# A minibinder at the helical face of exodeoxyribonuclease 7 small subunit

A lone phenylalanine marked the binding site on the exodeoxyribonuclease 7 small subunit from Hyphomicrobiales. Its ring lay among leucines in a nonpolar helical patch, bordered by glutamates and lysines. Variants of a 75-residue minibinder were compared against this surface, each made from the current lead, the best design up to that point. All structures and effects were computed rather than measured, with each outcome resting on a model's rating of a predicted interface.

Target sequence: MEENPADTIAAMPFEMALKELETIVAKLEQGSVDLEQSIRIYERGEALKKHCEKLLSQAEKKIEKIRLSADGSTEGADALELE

Starting binder: PPLENLSPGERRREIRRRMRRPRFIARFLFEALRRRYGGPVPRETLLQIVRILFPGDPDIEAVVDFIEEIARAAQ

Here is the predicted structure of the unmutated complex.
């Protein structure tokens, strides 16, 4: 009796989500799972990937917001020119 | 197990095994960051990102090193 735990992805830390994604990629590359299982784990893999990308985007925005807030004197803007 | 107790061949295989996860992480981050930046991401920015994503992880510098290696190979 297994319920679908896909809704718990939103609470996963980045490193846990990425570790599971690595496992799913390995299973799909082996080609040893049947079509129905391949579709299910592929869909879970896409959800994990999106979650990881969301966490990365949040980290990027936090870093940029911190740099801009600290730049009350414009020095932070000079540090960002390499972007 | 300590790398010092392994023969040279076993040590090389064990190092490769331990580096598989950081390389996967680095590849993922490189691809995701490339879409957002028009050029190389500064190392300090990469370290800040990885520290936020992996708090307390002792391998963050290895991940950043691999990201920079991948970026150099892509030039």
């Amino acid at each position: 009796m297994e319920e679908n735990p896909a809704d718990t992805i939103a609470a996963m830390p980045f490193e846990m989500a990425l570790k599971e994604l690595e496992t799913i990629v390995a299973k799909l590359e082996q080609g040893s799972v049947d079509l129905e299982q391949s579709i299910r784990i592929y869909e879970r893999g896409e959800a994990l990937k999106k979650h990881c990308e969301k966490l990365l985007s949040q980290a990027e925005k936090k870093i940029e917001k911190i740099r801009l807030s600290a730049d009350g004197s414009t020095e932070g803007a000079d540090a960002l020119e390499l972007e | 197990p300590p790398l010092e107790n392994l023969s040279p061949g076993e040590r090389r295989r064990e190092i490769r095994r331990r580096m598989r996860r950081p390389r996967f992480i680095a590849r993922f981050l490189f691809e995701a960051l490339r879409r957002r930046y028009g050029g190389p991401v500064p190392r300090e920015t990469l370290l800040q990102i990885v520290r936020i994503l992996f708090p307390g992880d002792p391998d963050i510098e290895a991940v950043v090193d691999f990201i920079e290696e991948i970026a150099r190979a892509a030039q």

## 1. Phenylalanine 28 to methionine

The first round changed phenylalanine 28 to methionine in the binder's first helix, where the ring had rested against the target's Phe14, Leu18, Leu21 and Cys52. The variant was predicted to bind far more weakly than the starting design, which remained the lead. It could not be placed reliably on the target. Methionine is nonpolar but slender and flexible, and it probably could not fill the space of a broad, rigid ring.

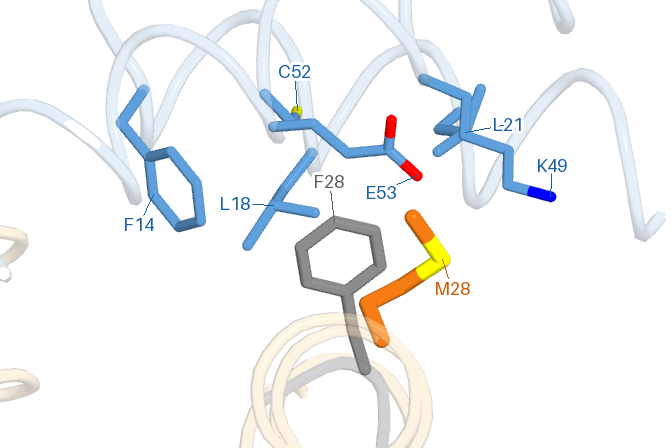
Phenylalanine 28 (gray) to methionine (orange), with target residues in blue, including Phe14, Leu18, Leu21 and Cys52. Here and below, any dashes link polar atoms that lie close in one sampled model; the text goes by what most predictions agree on, which may be fewer bonds.

## 2. Phenylalanine 28 to leucine, phenylalanine 54 to valine

Binder Phe28 next became leucine, while Phe54, a loop residue lying against the target's Phe14 and Glu15, became valine. Predicted affinity stood far below that of the current lead, and the pair was dropped. Again no dependable binding arrangement emerged. Both mutations removed aromatic surface beside target Phe14, a plausible cause, although their shares of the loss could not be separated.

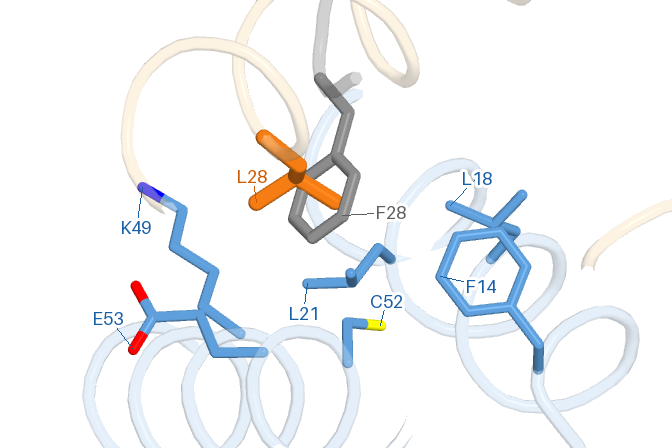
Phenylalanine 28 to leucine, beside the target's Phe14, Leu18, Leu21 and Cys52.

## 3. Phenylalanine 24 to tyrosine, isoleucine 52 to tryptophan

Binder Phe24, which met the target's Leu18, Leu21 and Glu22, became tyrosine. In the second helix, Ile52, which met the target's Ala59 and Ile63, became tryptophan. The prediction pointed to a large loss in affinity, and neither mutation was kept. The complex was too uncertain for new contacts to be read. A hydroxyl near leucines, a bulky indole, or both may have disturbed the fit.

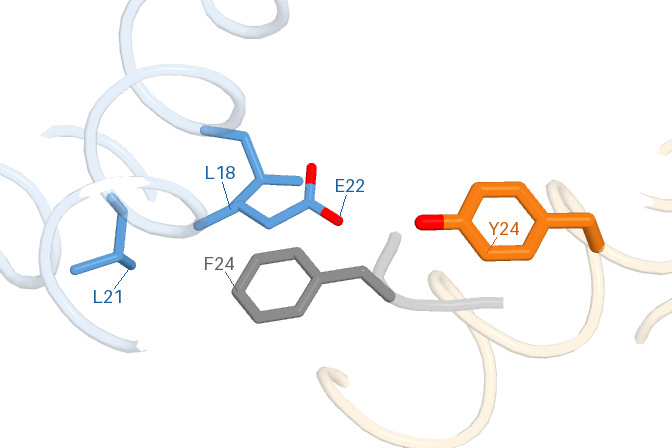
Phenylalanine 24 to tyrosine, with the variant laid onto the earlier pose near the target's Leu18, Leu21 and Glu22.

## 4. Alanine 32 to glutamate, phenylalanine 54 to methionine

Glutamate replaced binder Ala32, which had only grazed target Leu56, and methionine replaced Phe54 beside target Phe14 and Glu15. The modelled interface bound better, and this variant became the current lead.

Glu32 lay against the target's Leu56 and Glu53, despite sharing the latter's charge, while Met54 kept the contact with Phe14. Elsewhere, binder Arg20 formed a salt bridge to target Glu22, and binder Arg36 and Tyr37 gained hydrogen bonds to target Ser57 and Glu60, respectively. Binder Ile52 lost touch with target Ile63. The added packing and polar bonds may have outweighed the repulsion, but neither mutation could be credited alone.

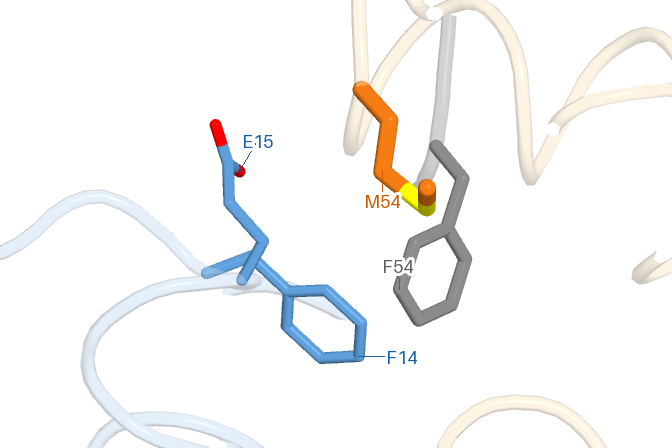
Phenylalanine 54 to methionine, beside the target's Phe14 and Glu15.

## 5. Leucine 53 to phenylalanine

Phenylalanine replaced Leu53 of the binder's second helix, which sat among the target's Phe14, Leu55, Leu56 and Ala59. The computed consequence for complex formation was a large loss, so leucine stayed. The ring reached the same neighbours, and binder Ile52 traded target Lys62 for Ile63. However, binder Leu29 parted from target Phe14, and the Arg20 salt bridge disappeared. The larger side chain probably crowded a space that leucine already filled.

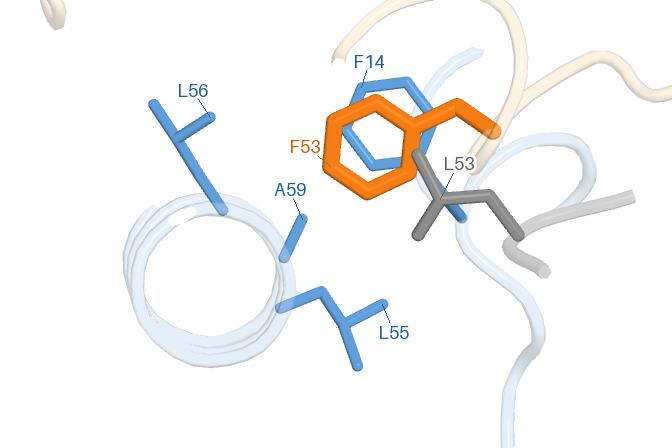
Leucine 53 to phenylalanine, among the target's Phe14, Leu55, Leu56 and Ala59.

## 6. Proline 22 to serine

Serine replaced binder Pro22, a first-helix residue with no lasting contact to the target. The predicted effect on binding was favorable, and the mutation joined the current lead. Ser22 made no lasting contact either, although binder Ile52 regained target Ile63 and binder Arg20 lost its bridge to target Glu22. These contacts did not clearly explain the gain. Proline cannot donate a backbone hydrogen bond, so its removal may have helped the helix present its binding face.

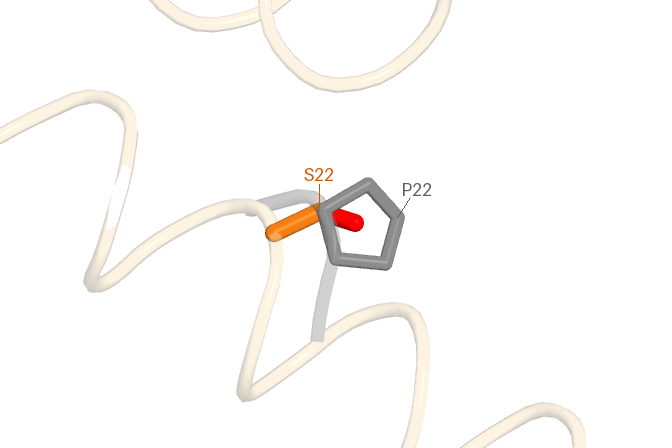
Proline 22 to serine, with no target residue near enough to be drawn.

## 7. Aspartate 57 to serine

Asp57, in a binder loop, held a negative charge close to the target's Glu15 and was changed to serine. The variant was predicted to bind more tightly than the current lead and took its place. Ser57 only brushed Glu15, and binder Met54 now settled against that glutamate. Relief of repulsion was a likely reason, though an incomplete one, because binder Asp59 now approached Glu15 and binder Arg21 approached the similarly charged target Lys19.

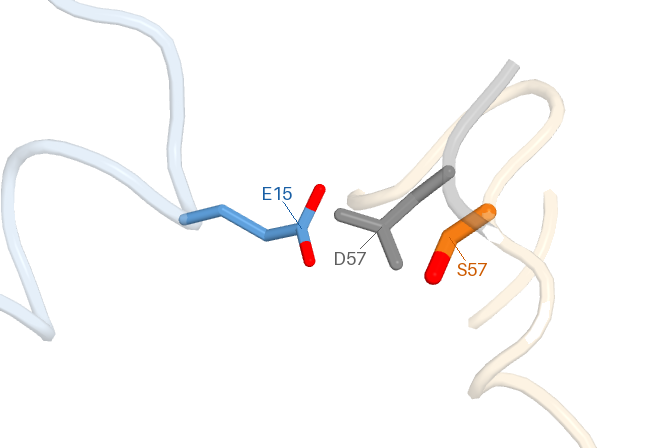
Aspartate 57 to serine, next to the target's Glu15.

## 8. Arginine 21 to alanine

Binder Arg21, whose first-helix side chain lay along the target's Lys19, was shortened to alanine. Expected affinity stood about level with that of the current lead, which was retained. Ala21 made only a glancing contact with target Glu22. The loss of packing may have cancelled the relief of repulsion, or both may have mattered little.

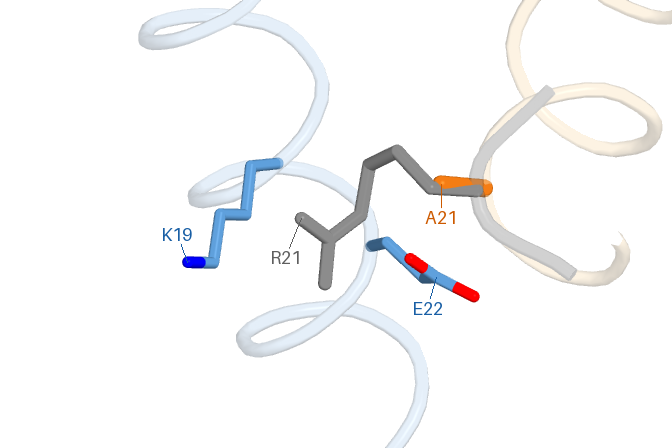
Arginine 21 to alanine, near the target's Lys19 and Glu22.

## 9. Isoleucine 70 to leucine

Leucine replaced Ile70, which sat in the binder's third helix without any persistent target contact. The prediction suggested no real difference in affinity, and the lead was unchanged. Although the binder shifted on the target, Leu70 also stayed out of the interface, which probably explained the tolerance for this conservative exchange.

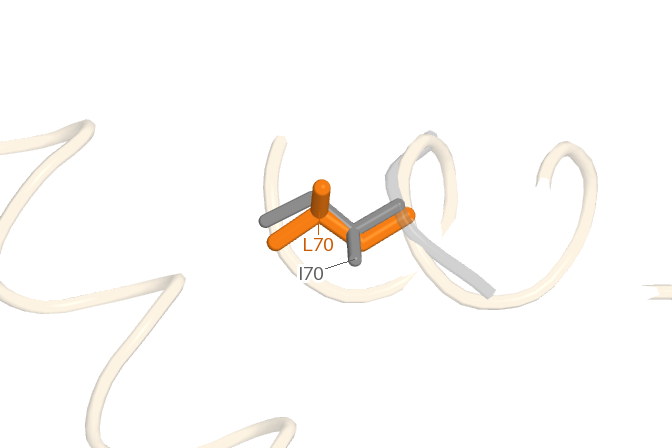
Isoleucine 70 to leucine, with the old binder laid onto the new pose and no target residue close enough to draw.

## 10. Glutamine 48 to glutamate, glutamate 68 to glutamine

Binder Gln48, which touched target Ile63 from the second helix, became glutamate, while Glu68, outside the interface in the third helix, became glutamine. The modelled interface bound much as before, and the pair was not carried forward. Glu48 kept the Ile63 contact and formed a salt bridge with target Arg67. Such bridges often barely repay the cost of displacing water, which may have applied here, though an offset from the second mutation could not be excluded.

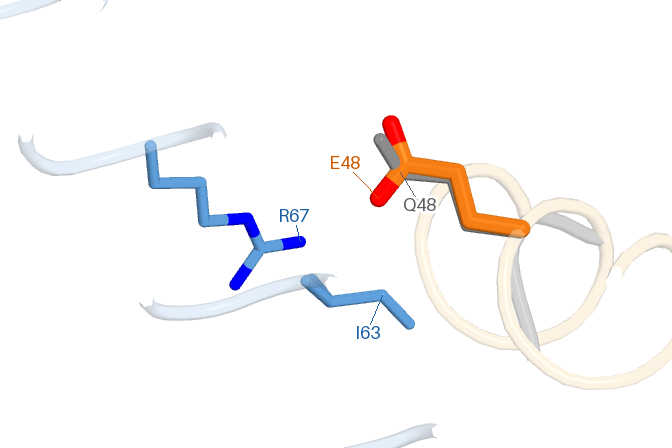
Glutamine 48 to glutamate, with the target's Ile63 and Arg67.

## 11. Arginine 21 to asparagine

Binder Arg21, still alongside target Lys19, was this time changed to asparagine. For complex formation, the computed result was essentially no difference, and arginine stayed. Asn21 merely skimmed the target's Lys19 and Glu22. With charged, small and neutral polar side chains faring alike, this position appeared to contribute little.

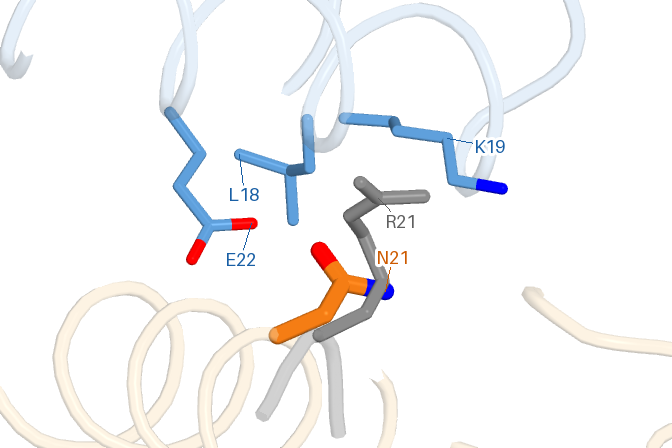
Arginine 21 to asparagine, near the target's Leu18, Lys19 and Glu22.

## 12. Leucine 29 to isoleucine

Isoleucine replaced binder Leu29, which spanned the target's Phe14 and Leu56 from the first helix. The predicted effect on binding was detrimental, and the current lead stood. Ile29 reached only Phe14. Binder Phe24, Ile25 and Leu33 lost their respective contacts with target Leu18, Phe14 and Leu56, while binder Leu33 and Arg36 gained packing against target Glu60. Branching nearer the backbone probably altered the side chain's reach and unsettled its neighbours.

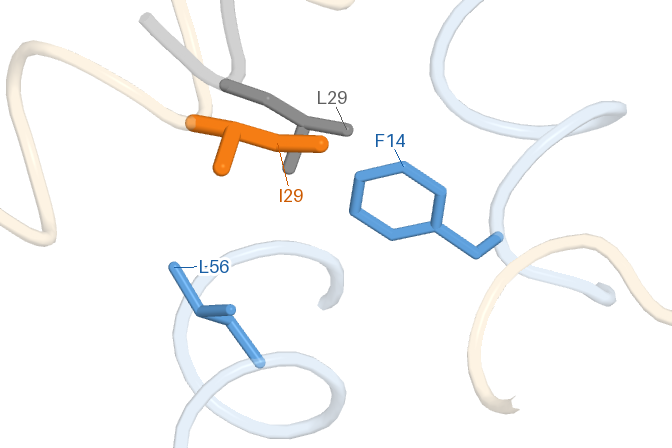
Leucine 29 to isoleucine, with the target's Phe14 and Leu56.

## 13. Isoleucine 25 to tyrosine

One helical turn away, binder Ile25 rested on the target's Phe14 and Leu18 and was changed to tyrosine. The variant was predicted to bind more weakly than the current lead and was set aside. Tyr25 kept Leu18 and hydrogen-bonded to the backbone of target Glu15, from which binder Asp59 withdrew. It lost Phe14, however, and binder Phe24 lost Leu18. The polar gains apparently did not repay the lost nonpolar packing.

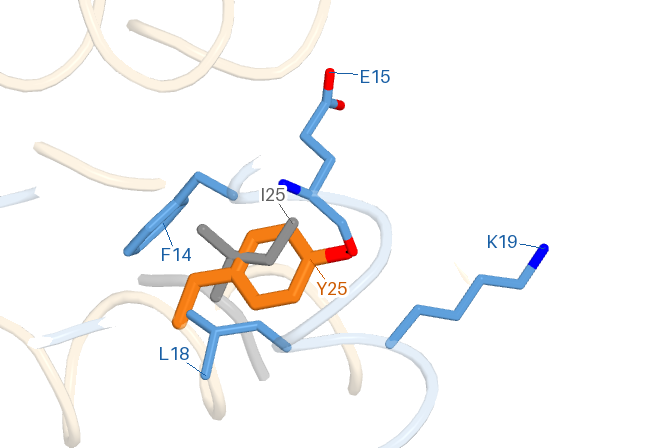
Isoleucine 25 to tyrosine, beside the target's Phe14, Glu15, Leu18 and Lys19.

## 14. Leucine 53 to lysine

Lysine replaced binder Leu53 amid the target's Phe14, Leu55, Leu56 and Ala59. Computed affinity stood far below that of the current lead, and leucine was kept. No trustworthy placement of the variant was found. The likely obstacle was the cost of burying a charge among nonpolar side chains.

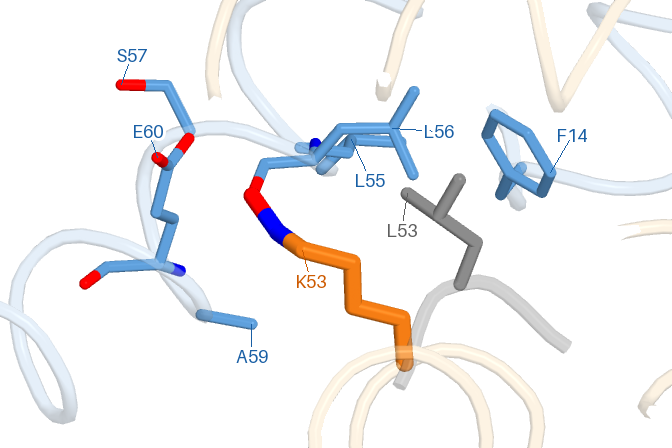
Leucine 53 to lysine, with target residues including Phe14, Leu55, Leu56 and Ala59.

## 15. Phenylalanine 24 to valine, leucine 53 to alanine

Binder Phe24, by now covering the target's Leu18, Leu21, Glu22 and Val25, became valine, and Leu53, in its nonpolar hollow, became alanine. The prediction indicated a large loss in affinity, and the lead did not change. Val24 retained only target Glu22, and Ala53 only target Phe14. Both side chains seemed too short to reach the target's leucines, although the loss could not be assigned to either alone.

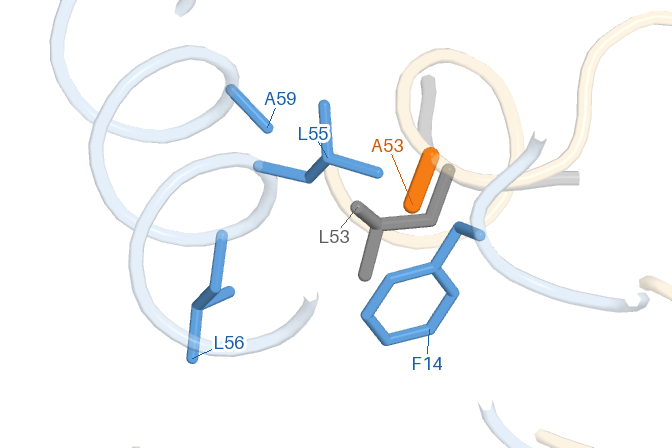
Leucine 53 to alanine, among the target's Phe14, Leu55, Leu56 and Ala59.

## 16. Isoleucine 52 to tyrosine

Tyrosine replaced binder Ile52, which lay against the target's Ala59, Lys62 and Ile63. The modelled interface bound about equally well, so isoleucine stayed. Tyr52 kept Ala59 and Lys62 and exchanged Ile63 for target Gln58, while binder Tyr37 reached target Leu68. One set of contacts probably compensated for another. This tolerance did not settle whether the larger tryptophan had contributed to the loss in round 3.

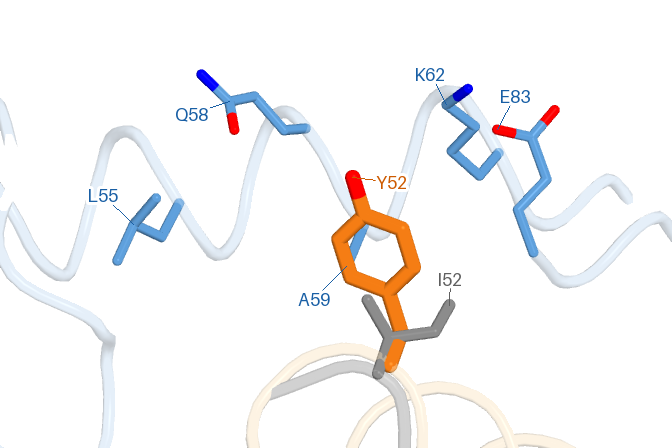
Isoleucine 52 to tyrosine, with the old binder laid onto the new pose near the target's Leu55, Gln58, Ala59 and Lys62.

## The overall lead and the target's preferences

The best design was the variant from round 7, which carried proline 22 to serine, alanine 32 to glutamate, phenylalanine 54 to methionine and aspartate 57 to serine. It was predicted to bind far better than the starting design, and its interface was modelled with confidence.

Final binder: PPLENLSPGERRREIRRRMRRSRFIARFLFEELRRRYGGPVPRETLLQIVRILMPGSPDIEAVVDFIEEIARAAQ

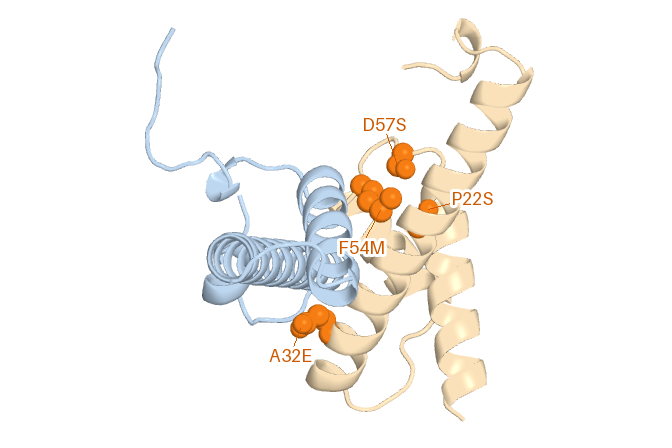
The whole final complex, with the target in pale blue, the binder in pale orange and the side chains that differ from the start as orange spheres.

The predictions favored closely fitted nonpolar side chains over the target's Phe14, Leu18 and Leu56. On the binder, that meant an aromatic ring at position 28, isoleucine at 25, and leucines at 29 and 53. Phenylalanine also appeared to suit position 24, although it was only changed alongside other residues. Shape counted as well as hydrophobicity: the substitutions to avoid were methionine at 28, tyrosine at 25, isoleucine at 29, and phenylalanine or lysine at 53.

Around that core, the favored design paired binder Arg36 and Tyr37 with target Glu60 and carried Glu32 and Met54, which were supported only as a pair. The predictions preferred serine to proline at binder position 22, and serine to an acidic side chain at 57, near target Glu15. Binder positions 21, 48, 52, 68 and 70 accepted some change without predicted benefit, and a new polar bond was a poor trade when it came at the expense of packing in the core.